The surface covered by this 80-residue minibinder lay along the N-terminal strand of the target, an SRPBCC family protein from Secundilactobacillus collinoides, and extended onto the helical face beside it. All structures and binding outcomes here were computed, and none was measured.

Target sequence: MKKTVSVRQWIHAPVGDCYAWLADSDHDIAPQLVFFSKWHHSSVKLRNLVTVAGWLQEETTEAKYNELLRYKLKRRVPGTKTMNGQLTFFEHCGVTRVTWTVTFDVAAGVLTSAVGLTVTAISSRLYRRVLRACAVAVEG

Starting binder: MRIYVEGDELVFEFDDGSEVIISLDDDDDDDSEPLDEYDFYPYKLLLGGSSASAAERRRRRRAIRAAYRAYVRERRARRA

Folding the sequences together gives this model.
């Protein structure tokens, strides 16, 4: 089962501020969902996250300044085959639209639908909280 | 809060203008077992914290039921 989840947030700040904040890895952004987030000591592209879904590893695969951040999960949620994510940025009249899109493929046998819905709900809440934290940080 | 289906996407539109957009099905498996309303309780995580007023609890219940109805509507349309 293949699922795509997008979270969209309008942030009243220039795109440069939004991109800089979201590209920086060391924010305390969702303590109820993400217990620990730290960049790997030997790689600026690899990030470890300890979450309610378990231990995840993100690898940045593409970064276009003020336009796009793209990543894949090297260590992913159990029951998923693949998980890839991207953030896209669009500025209009001093307001930035940030869209965080994740695509994942679930293969959990008879539990595939339930796992898919749970990953969707957790991911959506996590991403929405991150984007709200970004908005609070940069709009102030 | 507004919950609706647009094309094959389920949309949660929040009062602060943020949106959560979920694909309902990119490649339908017709032998999938239908989900009931309890299977939609994970969407409670979209709606915020655990400590809530009576009004907020009613909003959450309505939002979950709306998401379930959108699921049923989409599934019925694909099987018709």
């Amino acid at each position: 089962m293949k699922k795509t989840v997008s979270v969209r947030q309008w942030i009243h700040a220039p795109v440069g501020d939004c991109y800089a904040w979201l590209a920086d890895s060391d924010h305390d952004i969702a303590p109820q969902l993400v217990f620990f987030s730290k960049w790997h000591h030997s790689s600026v592209k690899l990030r470890n996250l300890v979450t309610v879904a378990g231990w995840l590893q993100e690898e940045t695969t593409e970064a276009k300044y003020n336009e796009l951040l793209r990543y894949k999960l090297k260590r992913r949620v159990p029951g998923t085959k693949t998980m890839n994510g991207q953030l896209t940025f669009f500025e209009h009249c001093g307001v930035t639209r940030v869209t965080w899109t994740v695509t994942f493929d679930v293969a959990a046998g008879v539990l595939t639908s339930a796992v898919g819905l749970t990953v969707t709900a957790i991911s959506s809440r996590l991403y929405r909280r991150v984007l709200r934290a970004c908005a609070v940080a940069v709009e102030g | 809060m507004r919950i609706y289906v647009e094309g094959d996407e389920l949309v949660f539109e929040f009062d602060d203008g943020s949106e959560v957009i979920i694909s309902l099905d990119d490649d339908d498996d017709d032998d999938s077992e239908p989900l009931d309303e309890y299977d939609f309780y994970p969407y409670k995580l979209l709606l915020g914290g655990s400590s809530a007023s009576a009004a907020e609890r009613r909003r959450r219940r309505r939002a979950i039921r709306a998401a379930y109805r959108a699921y049923v509507r989409e599934r019925r349309a694909r099987r018709a």

At the start, the binder's third strand paired with the target's backbone at T4, S6 and R8, while its first helix rested against the target between L117 and R125. Each variant was built on the best design so far, the template, and compared with it.

## Variant 1: positions 19 and 48

With E19→K and G48→R, the predicted hold of the binder on the target loosened sharply. E19, in the third strand, had formed a salt bridge with target R8, and G48, in the first helix, had grazed target R125. No reliable pose emerged. Both edits put positive charge near an arginine, so repulsion was plausible, though neither could be blamed individually.

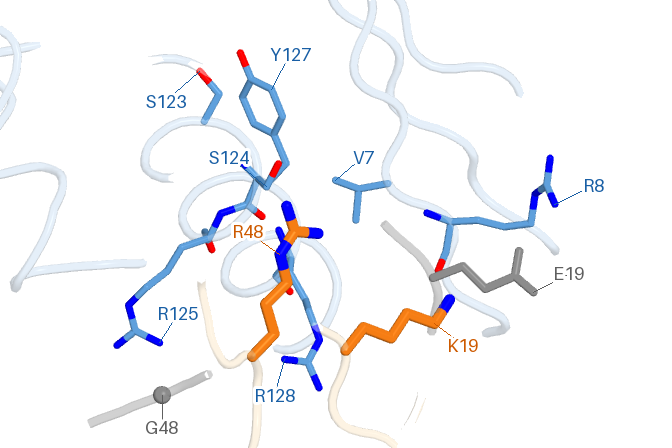
E19→K and G48→R laid onto the template's pose near target R8 and R125, with old side chains gray, new ones orange and target residues blue. The close-ups each come from a single predicted structure, whose polar contacts are dashed; the text follows the consensus of the predictions, so the two can differ.

## Variant 2: position 14

My guess from the model was that F14→K greatly weakened binding. F14, in the second strand, had packed against target R128, and the lysine variant could not be placed with confidence. An aromatic ring can lie comfortably against arginine, whereas lysine probably brought an unwelcome like charge.

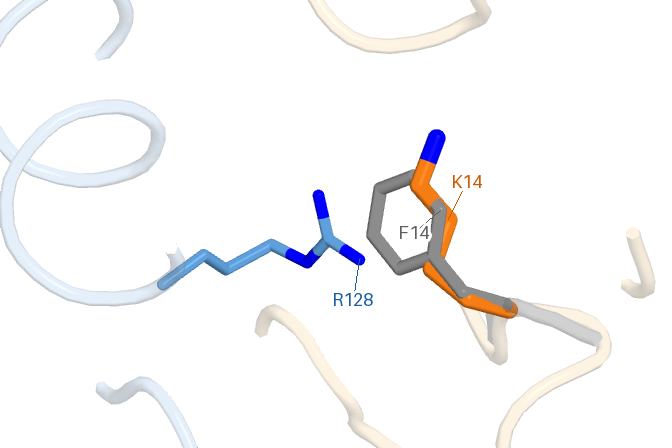
F14→K beside target R128.

## Variant 3: positions 16, 18, 23 and 48

Incorporating D16→E, S18→E, S23→D and G48→Q was predicted to reduce affinity substantially. The loop residue D16 had formed salt bridges with target R128 and R132. In the third strand, S18 had hydrogen-bonded to target R128 and S23 to target K3 and T4, while G48 had contributed little. The pose became uncertain and the cause could not be isolated, but extra acid evidently did not guarantee a fit to this basic surface.

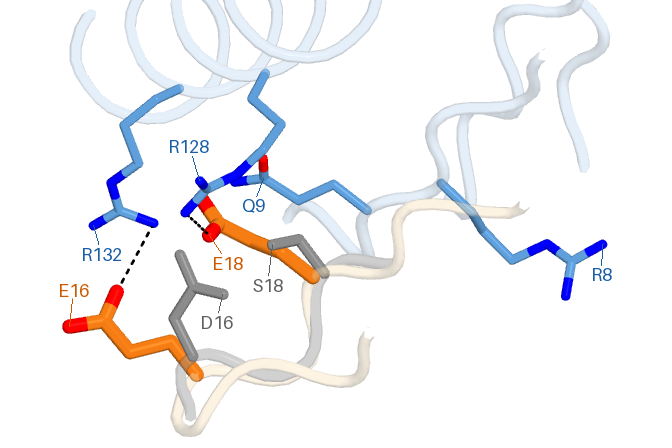
S18→E and D16→E with target R8, Q9, R128 and R132.

## Variant 4: position 22

Introducing I22→L into the binder decreased its computed affinity. This third-strand residue still packed against target T120 and now reached target V5, while binder S23 lost its side-chain hydrogen bond to the backbone of target T4. Those contacts did not clearly explain the decline. Perhaps the β-branched isoleucine suited the strand better.

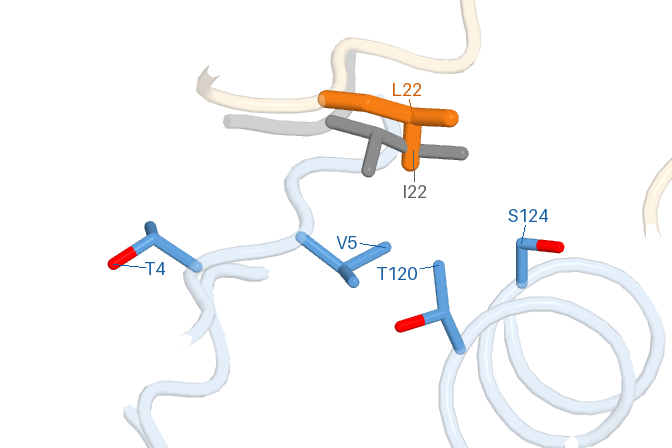
I22→L among target T4, V5, T120 and S124.

## Variant 5: positions 16, 22, 42 and 45

With D16→E, I22→N, P42→T and L45→D, the binder was expected to bind about as tightly, so the template stayed. N22 only brushed target T120, and the two helix edits gave up packing against target T118, A121, I122 and R125.

E16 lost the salt bridge to target R128 but kept that to R132, and its backbone bonded to target Q9 and R132. Binder G17 gained backbone bonds to target Q9 and W10. Longer strand pairing may have offset the lost hydrophobic contact.

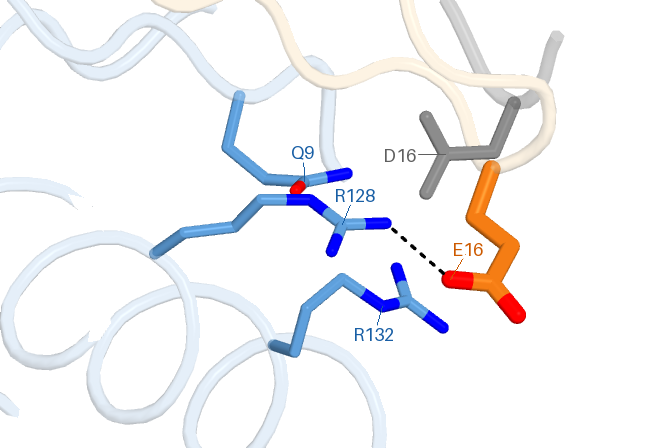
D16→E with target Q9, R128 and R132.

## Variant 6: position 24

With L24→Y, the modelled grip on the target loosened. L24, in the loop after the third strand, had made only glancing contact with target K3, and the variant had no trustworthy pose. So faint a contact explained little, though the ring may have fitted poorly there.

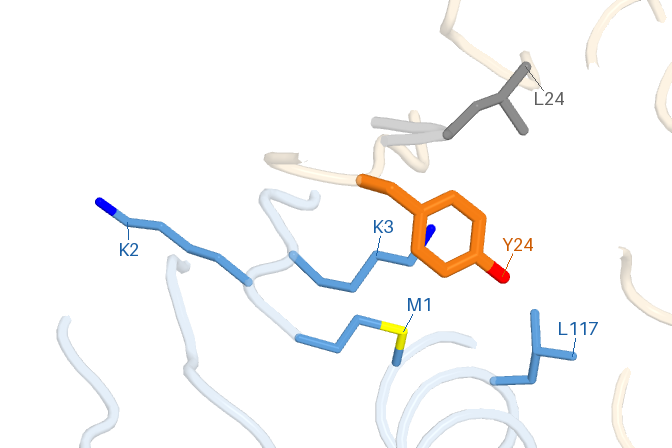
L24→Y laid onto the template's pose near target M1, K2, K3 and L117.

## Variant 7: position 19

My reading of the prediction was that E19→Y weakened binding. Tyrosine kept the backbone pairing with target R8 but replaced the salt bridge with packing. Binder L24 and D25 gained contacts with target K3 and K2, respectively, and binder S23 lost a bond to target T4. In this template, the ring seemed a poor exchange for the charge pair.

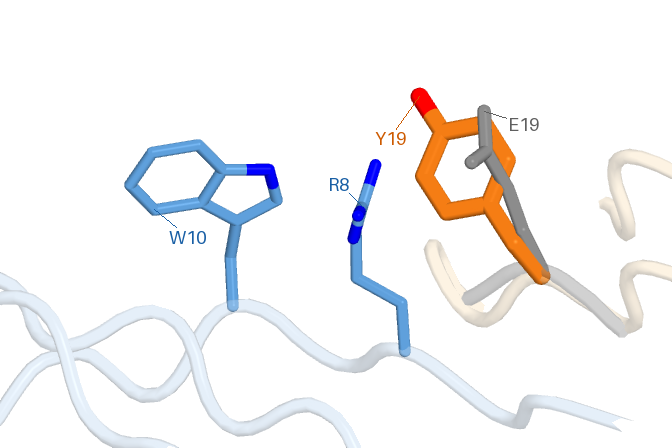
E19→Y beside target R8 and W10.

## Variant 8: position 24

Incorporating L24→V cut the predicted affinity severely, and again no dependable pose was found. Since a smaller and a larger side chain had both fared badly, I suspected that leucine's shape supported the binder's loop, a role its light touch on target K3 would not reveal.

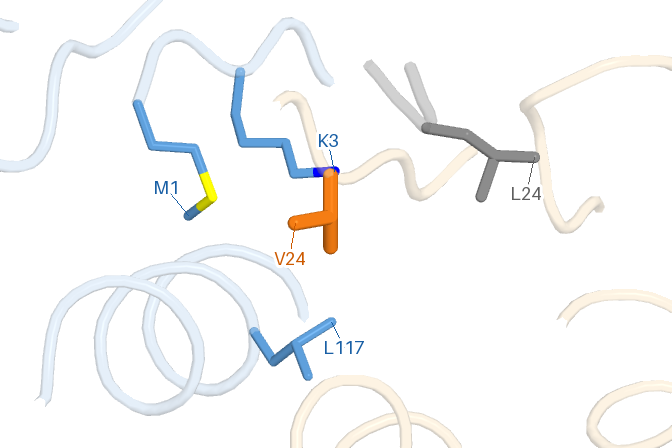
L24→V laid onto the template's pose near target M1, K3 and L117.

## Variant 9: positions 42 and 47

Introducing P42→M and L47→I increased the computed affinity, and this variant became the template. Both lay in the first helix. Where proline had packed against target T118, methionine met target L117, and I47 came within grazing distance of target T120 and S124. Binder L46 took over packing on target A121 from binder L45 and gained a backbone bond to target R125. The helix appeared to have reseated, perhaps helped by a flexible hydrophobic side chain replacing proline, but the edits were not tested apart.

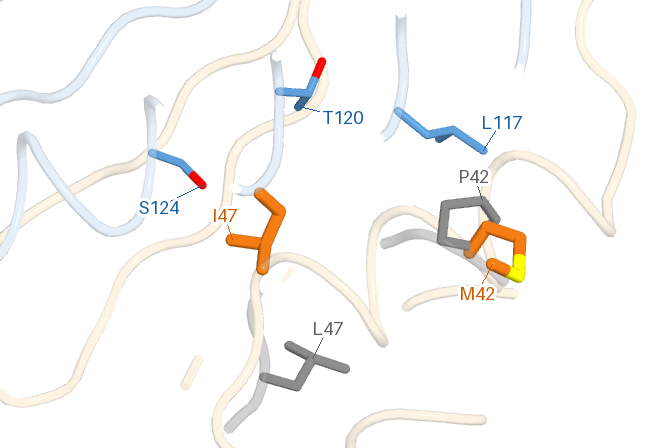
P42→M and L47→I near target L117, T120 and S124, with the old binder laid onto the new pose.

## Variant 10: positions 19 and 21

With E19→L and I21→V, the binder was expected to bind less tightly. Both third-strand positions kept their backbone bonds, to target R8 and S6 respectively, and binder S18 gained contact with target Q9. Leucine could only pack against target R8, however, making the missing salt bridge a possible but unisolated cause.

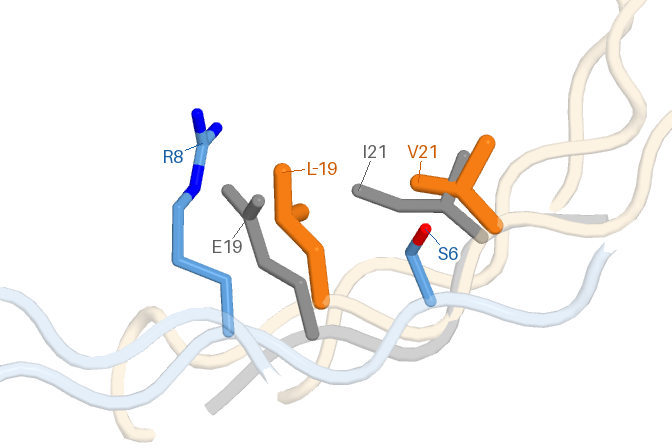
E19→L and I21→V opposite target S6 and R8.

## Variant 11: position 8

With D8→N, the predicted hold on the target tightened, and the edit was carried forward. Neither residue at this binder loop position made steady contact with the target. The backbone of binder L24 gained a hydrogen bond to target K3, but the contacts offered no direct explanation. Removing a charge from this acidic binder may have acted indirectly.

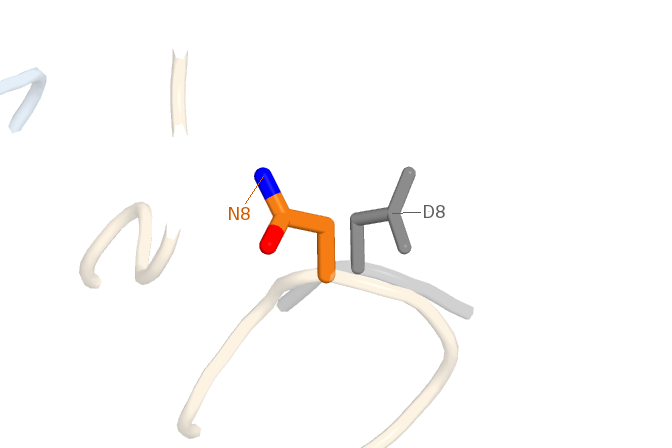
D8→N, with no target residue close enough to be drawn.

## Variant 12: position 19

Judging by the model, E19→L on its own greatly weakened binding. The glutamate had supplied both backbone pairing and a salt bridge to target R8, and with leucine the pose was no longer credible. This suggested that the template leaned heavily on the charge pair, though it did not explain why the earlier leucine variant had suffered less.

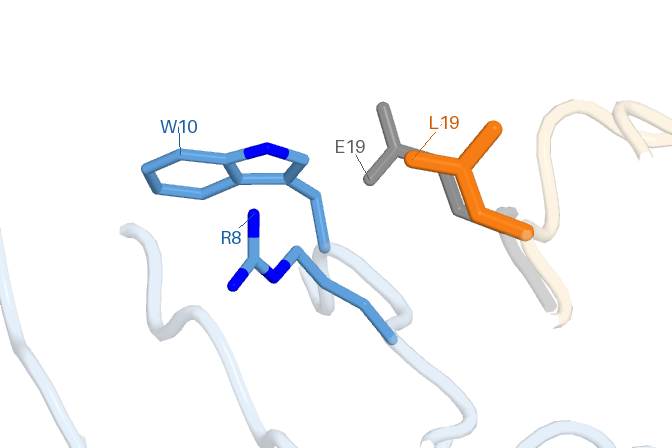
E19→L beside target R8 and W10.

## Variant 13: position 14

Incorporating F14→P was predicted to reduce affinity. Proline still packed against target R128. Elsewhere, binder I21 gained packing on target S6, and binder V20 lost it on target S124. Proline lacks both the aromatic face and a backbone amide hydrogen, so it may have covered the arginine less well or distorted the second strand.

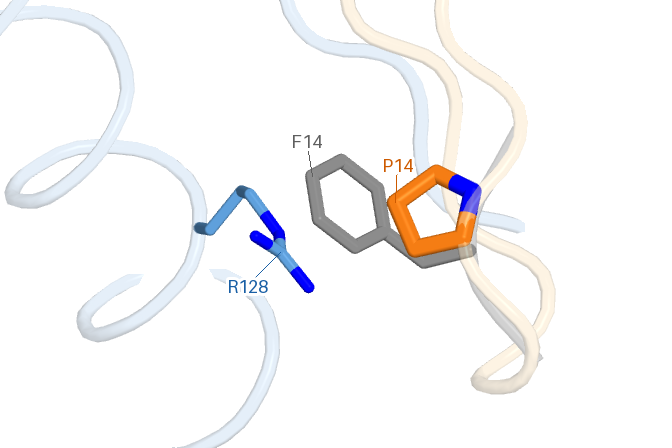
F14→P beside target R128.

## Variant 14: position 20

Introducing V20→I left the computed affinity essentially unchanged, and the edit was not kept. The larger third-strand side chain retained target S124 and R128 and also reached V7. Meanwhile, binder S23 and L24 lost hydrogen bonds around target K3 and T4, which may have cancelled the gain.

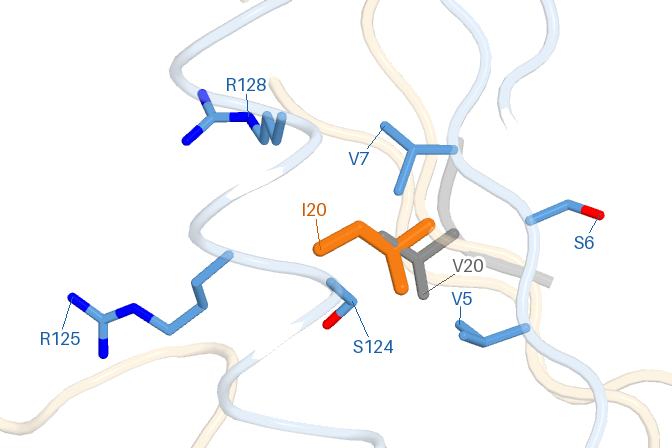
V20→I among target V7, S124 and R128.

## Variant 15: positions 19, 35, 39 and 46

With E19→R, L35→F, D39→E and L46→A, the binder was expected to bind far less tightly. No convincing pose remained. L35, in a loop, and D39, in the first helix, had only skimmed target K3 and S113. I suspected the other two edits more: arginine would face target R8 with a like charge, and alanine would remove much of the helix's packing on target L117 and A121.

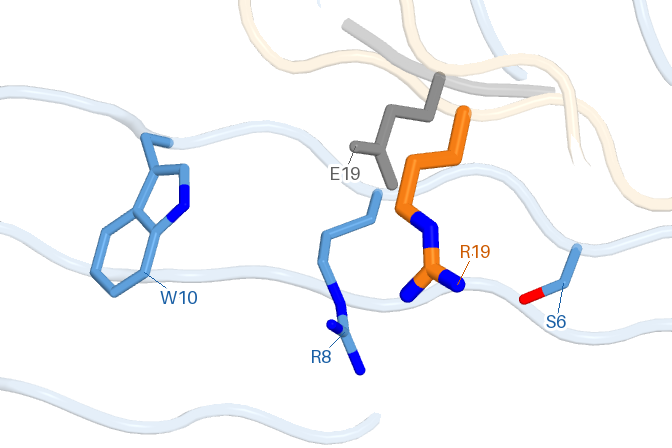
E19→R near target S6, R8 and W10.

## Variant 16: positions 18, 19, 42 and 43

With S18→G, E19→P, M42→F and Y43→H, the modelled hold loosened drastically, leaving the pose unresolved. Glycine removed the hydroxyl that had bonded to target R128, and proline could supply neither the salt bridge nor the backbone amide hydrogen for target R8. In the helix, M42 and Y43 had covered target L117, with Y43 also engaging target K3 and T120. Any of these changes could have contributed.

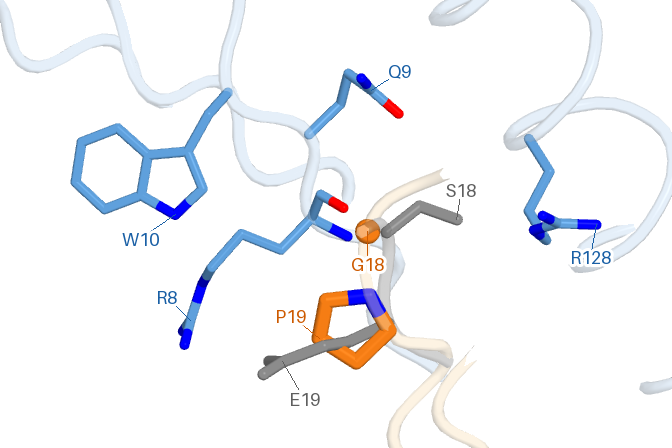
E19→P and S18→G with target R8, Q9, W10 and R128.

## Variant 17: positions 16, 20, 23 and 26

I took the prediction to mean that D16→E, V20→I, S23→L and D26→N together strengthened binding, and this variant became the template. E16 kept the salt bridge to target R128, packed against R132, and made backbone bonds to Q9 and R132. Binder G17 again bonded to target Q9 and W10, and I20 reached target V7.

L23 kept the backbone pairing and packing with target T4, and the loop residue N26 settled against target K2, although binder hydrogen bonds to target K3 were lost. The extended pairing echoed variant 5, hinting at a role for E16, but no single edit could take the credit.

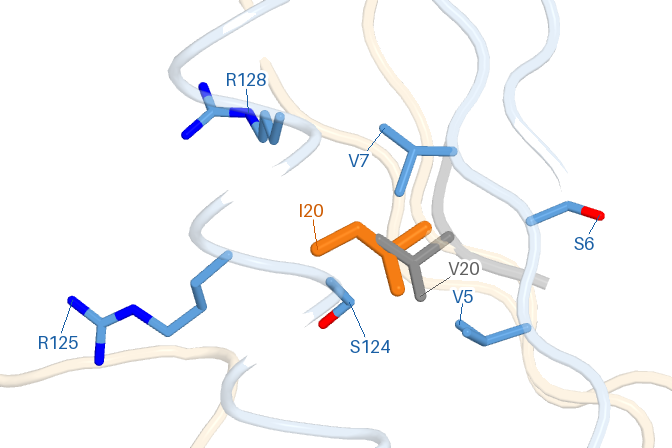
V20→I with target V5, V7, S124 and R128.

## Variant 18: positions 19 and 79

Incorporating E19→L and R79→A did not appreciably alter the predicted affinity, and the template was retained. Position 79, in the second helix, had no steady target contact before or after. L19 lost the salt bridge but kept its backbone pairing and packed against target R8 and W10, while binder E16 and G17 lost backbone bonds to target Q9. The revised interface may have depended less on the charge pair, although compensation by R79→A could not be excluded.

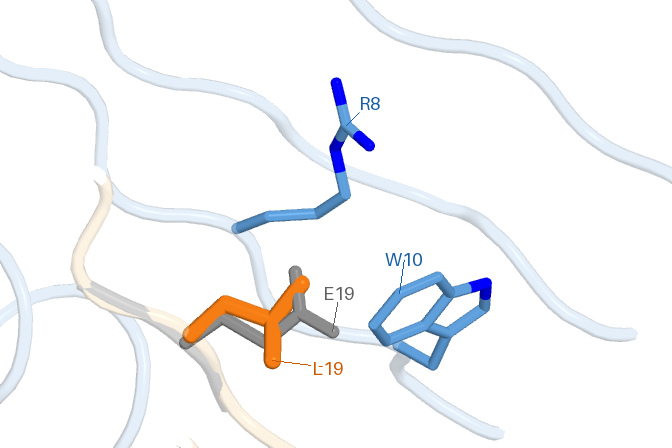
E19→L beside target R8 and W10.

## Variant 19: positions 16, 20, 23 and 47

Introducing E16→S, I20→K, L23→V and I47→N greatly decreased the computed affinity, and the binder could not be positioned reliably. Serine removed the charge facing target R128, and lysine put a positive one where isoleucine had packed against target V7, S124 and R128. L23 had rested on target T4 and I47 on target A121. The lysine looked especially unsuitable, but it was never tested alone.

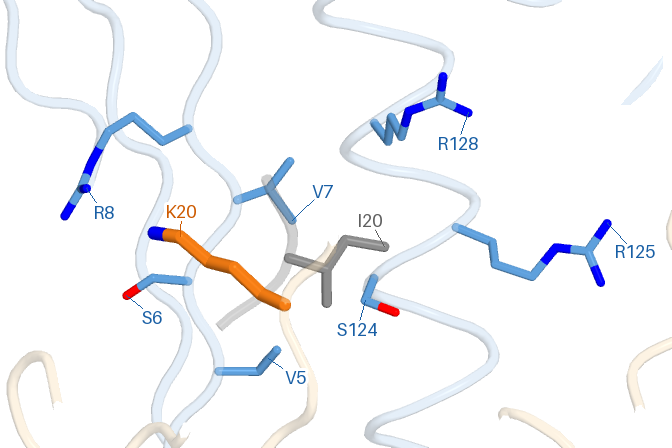
I20→K laid onto the template's pose near target V7, S124 and R128.

## What the predictions favored

The best design was variant 17, carrying D8→N, D16→E, V20→I, S23→L, D26→N, P42→M and L47→I. It had a confidently modelled interface and was predicted to bind far better than the starting design.

Final binder: MRIYVEGNELVFEFDEGSEIIILLDNDDDDDSEPLDEYDFYMYKLLIGGSSASAAERRRRRRAIRAAYRAYVRERRARRA

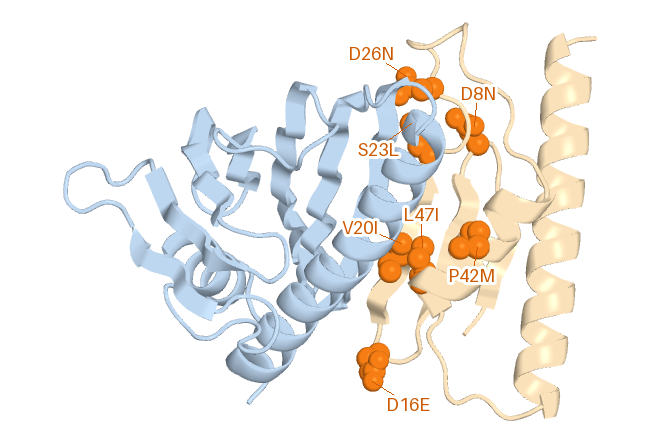
The whole final complex, with the target pale blue, the binder pale orange and side chains that differ from the start as orange spheres.

The predictions favored a binder strand paired with the target's edge, through binder positions 17, 19, 21 and 23 opposite target W10, R8, S6 and T4. Hydrophobic side chains covered the neighboring surface, with isoleucines at 20 and 22 against target V7, S124 and T120, and binder M42, Y43, L46 and I47 over target L117, T120 and A121.

Around the target's arginines, the preferred binder residues were phenylalanine at 14, an acid at 16 and serine at 18 for R128 and R132, and glutamate at 19 for R8, although leucine was tolerated there in one background. Binder D28 added a salt bridge to target K2, and leucine was best left at binder position 24. The predictions argued against positive charges facing the arginines, proline in the binder's strands, and any assumption that a residue with little target contact was free to change.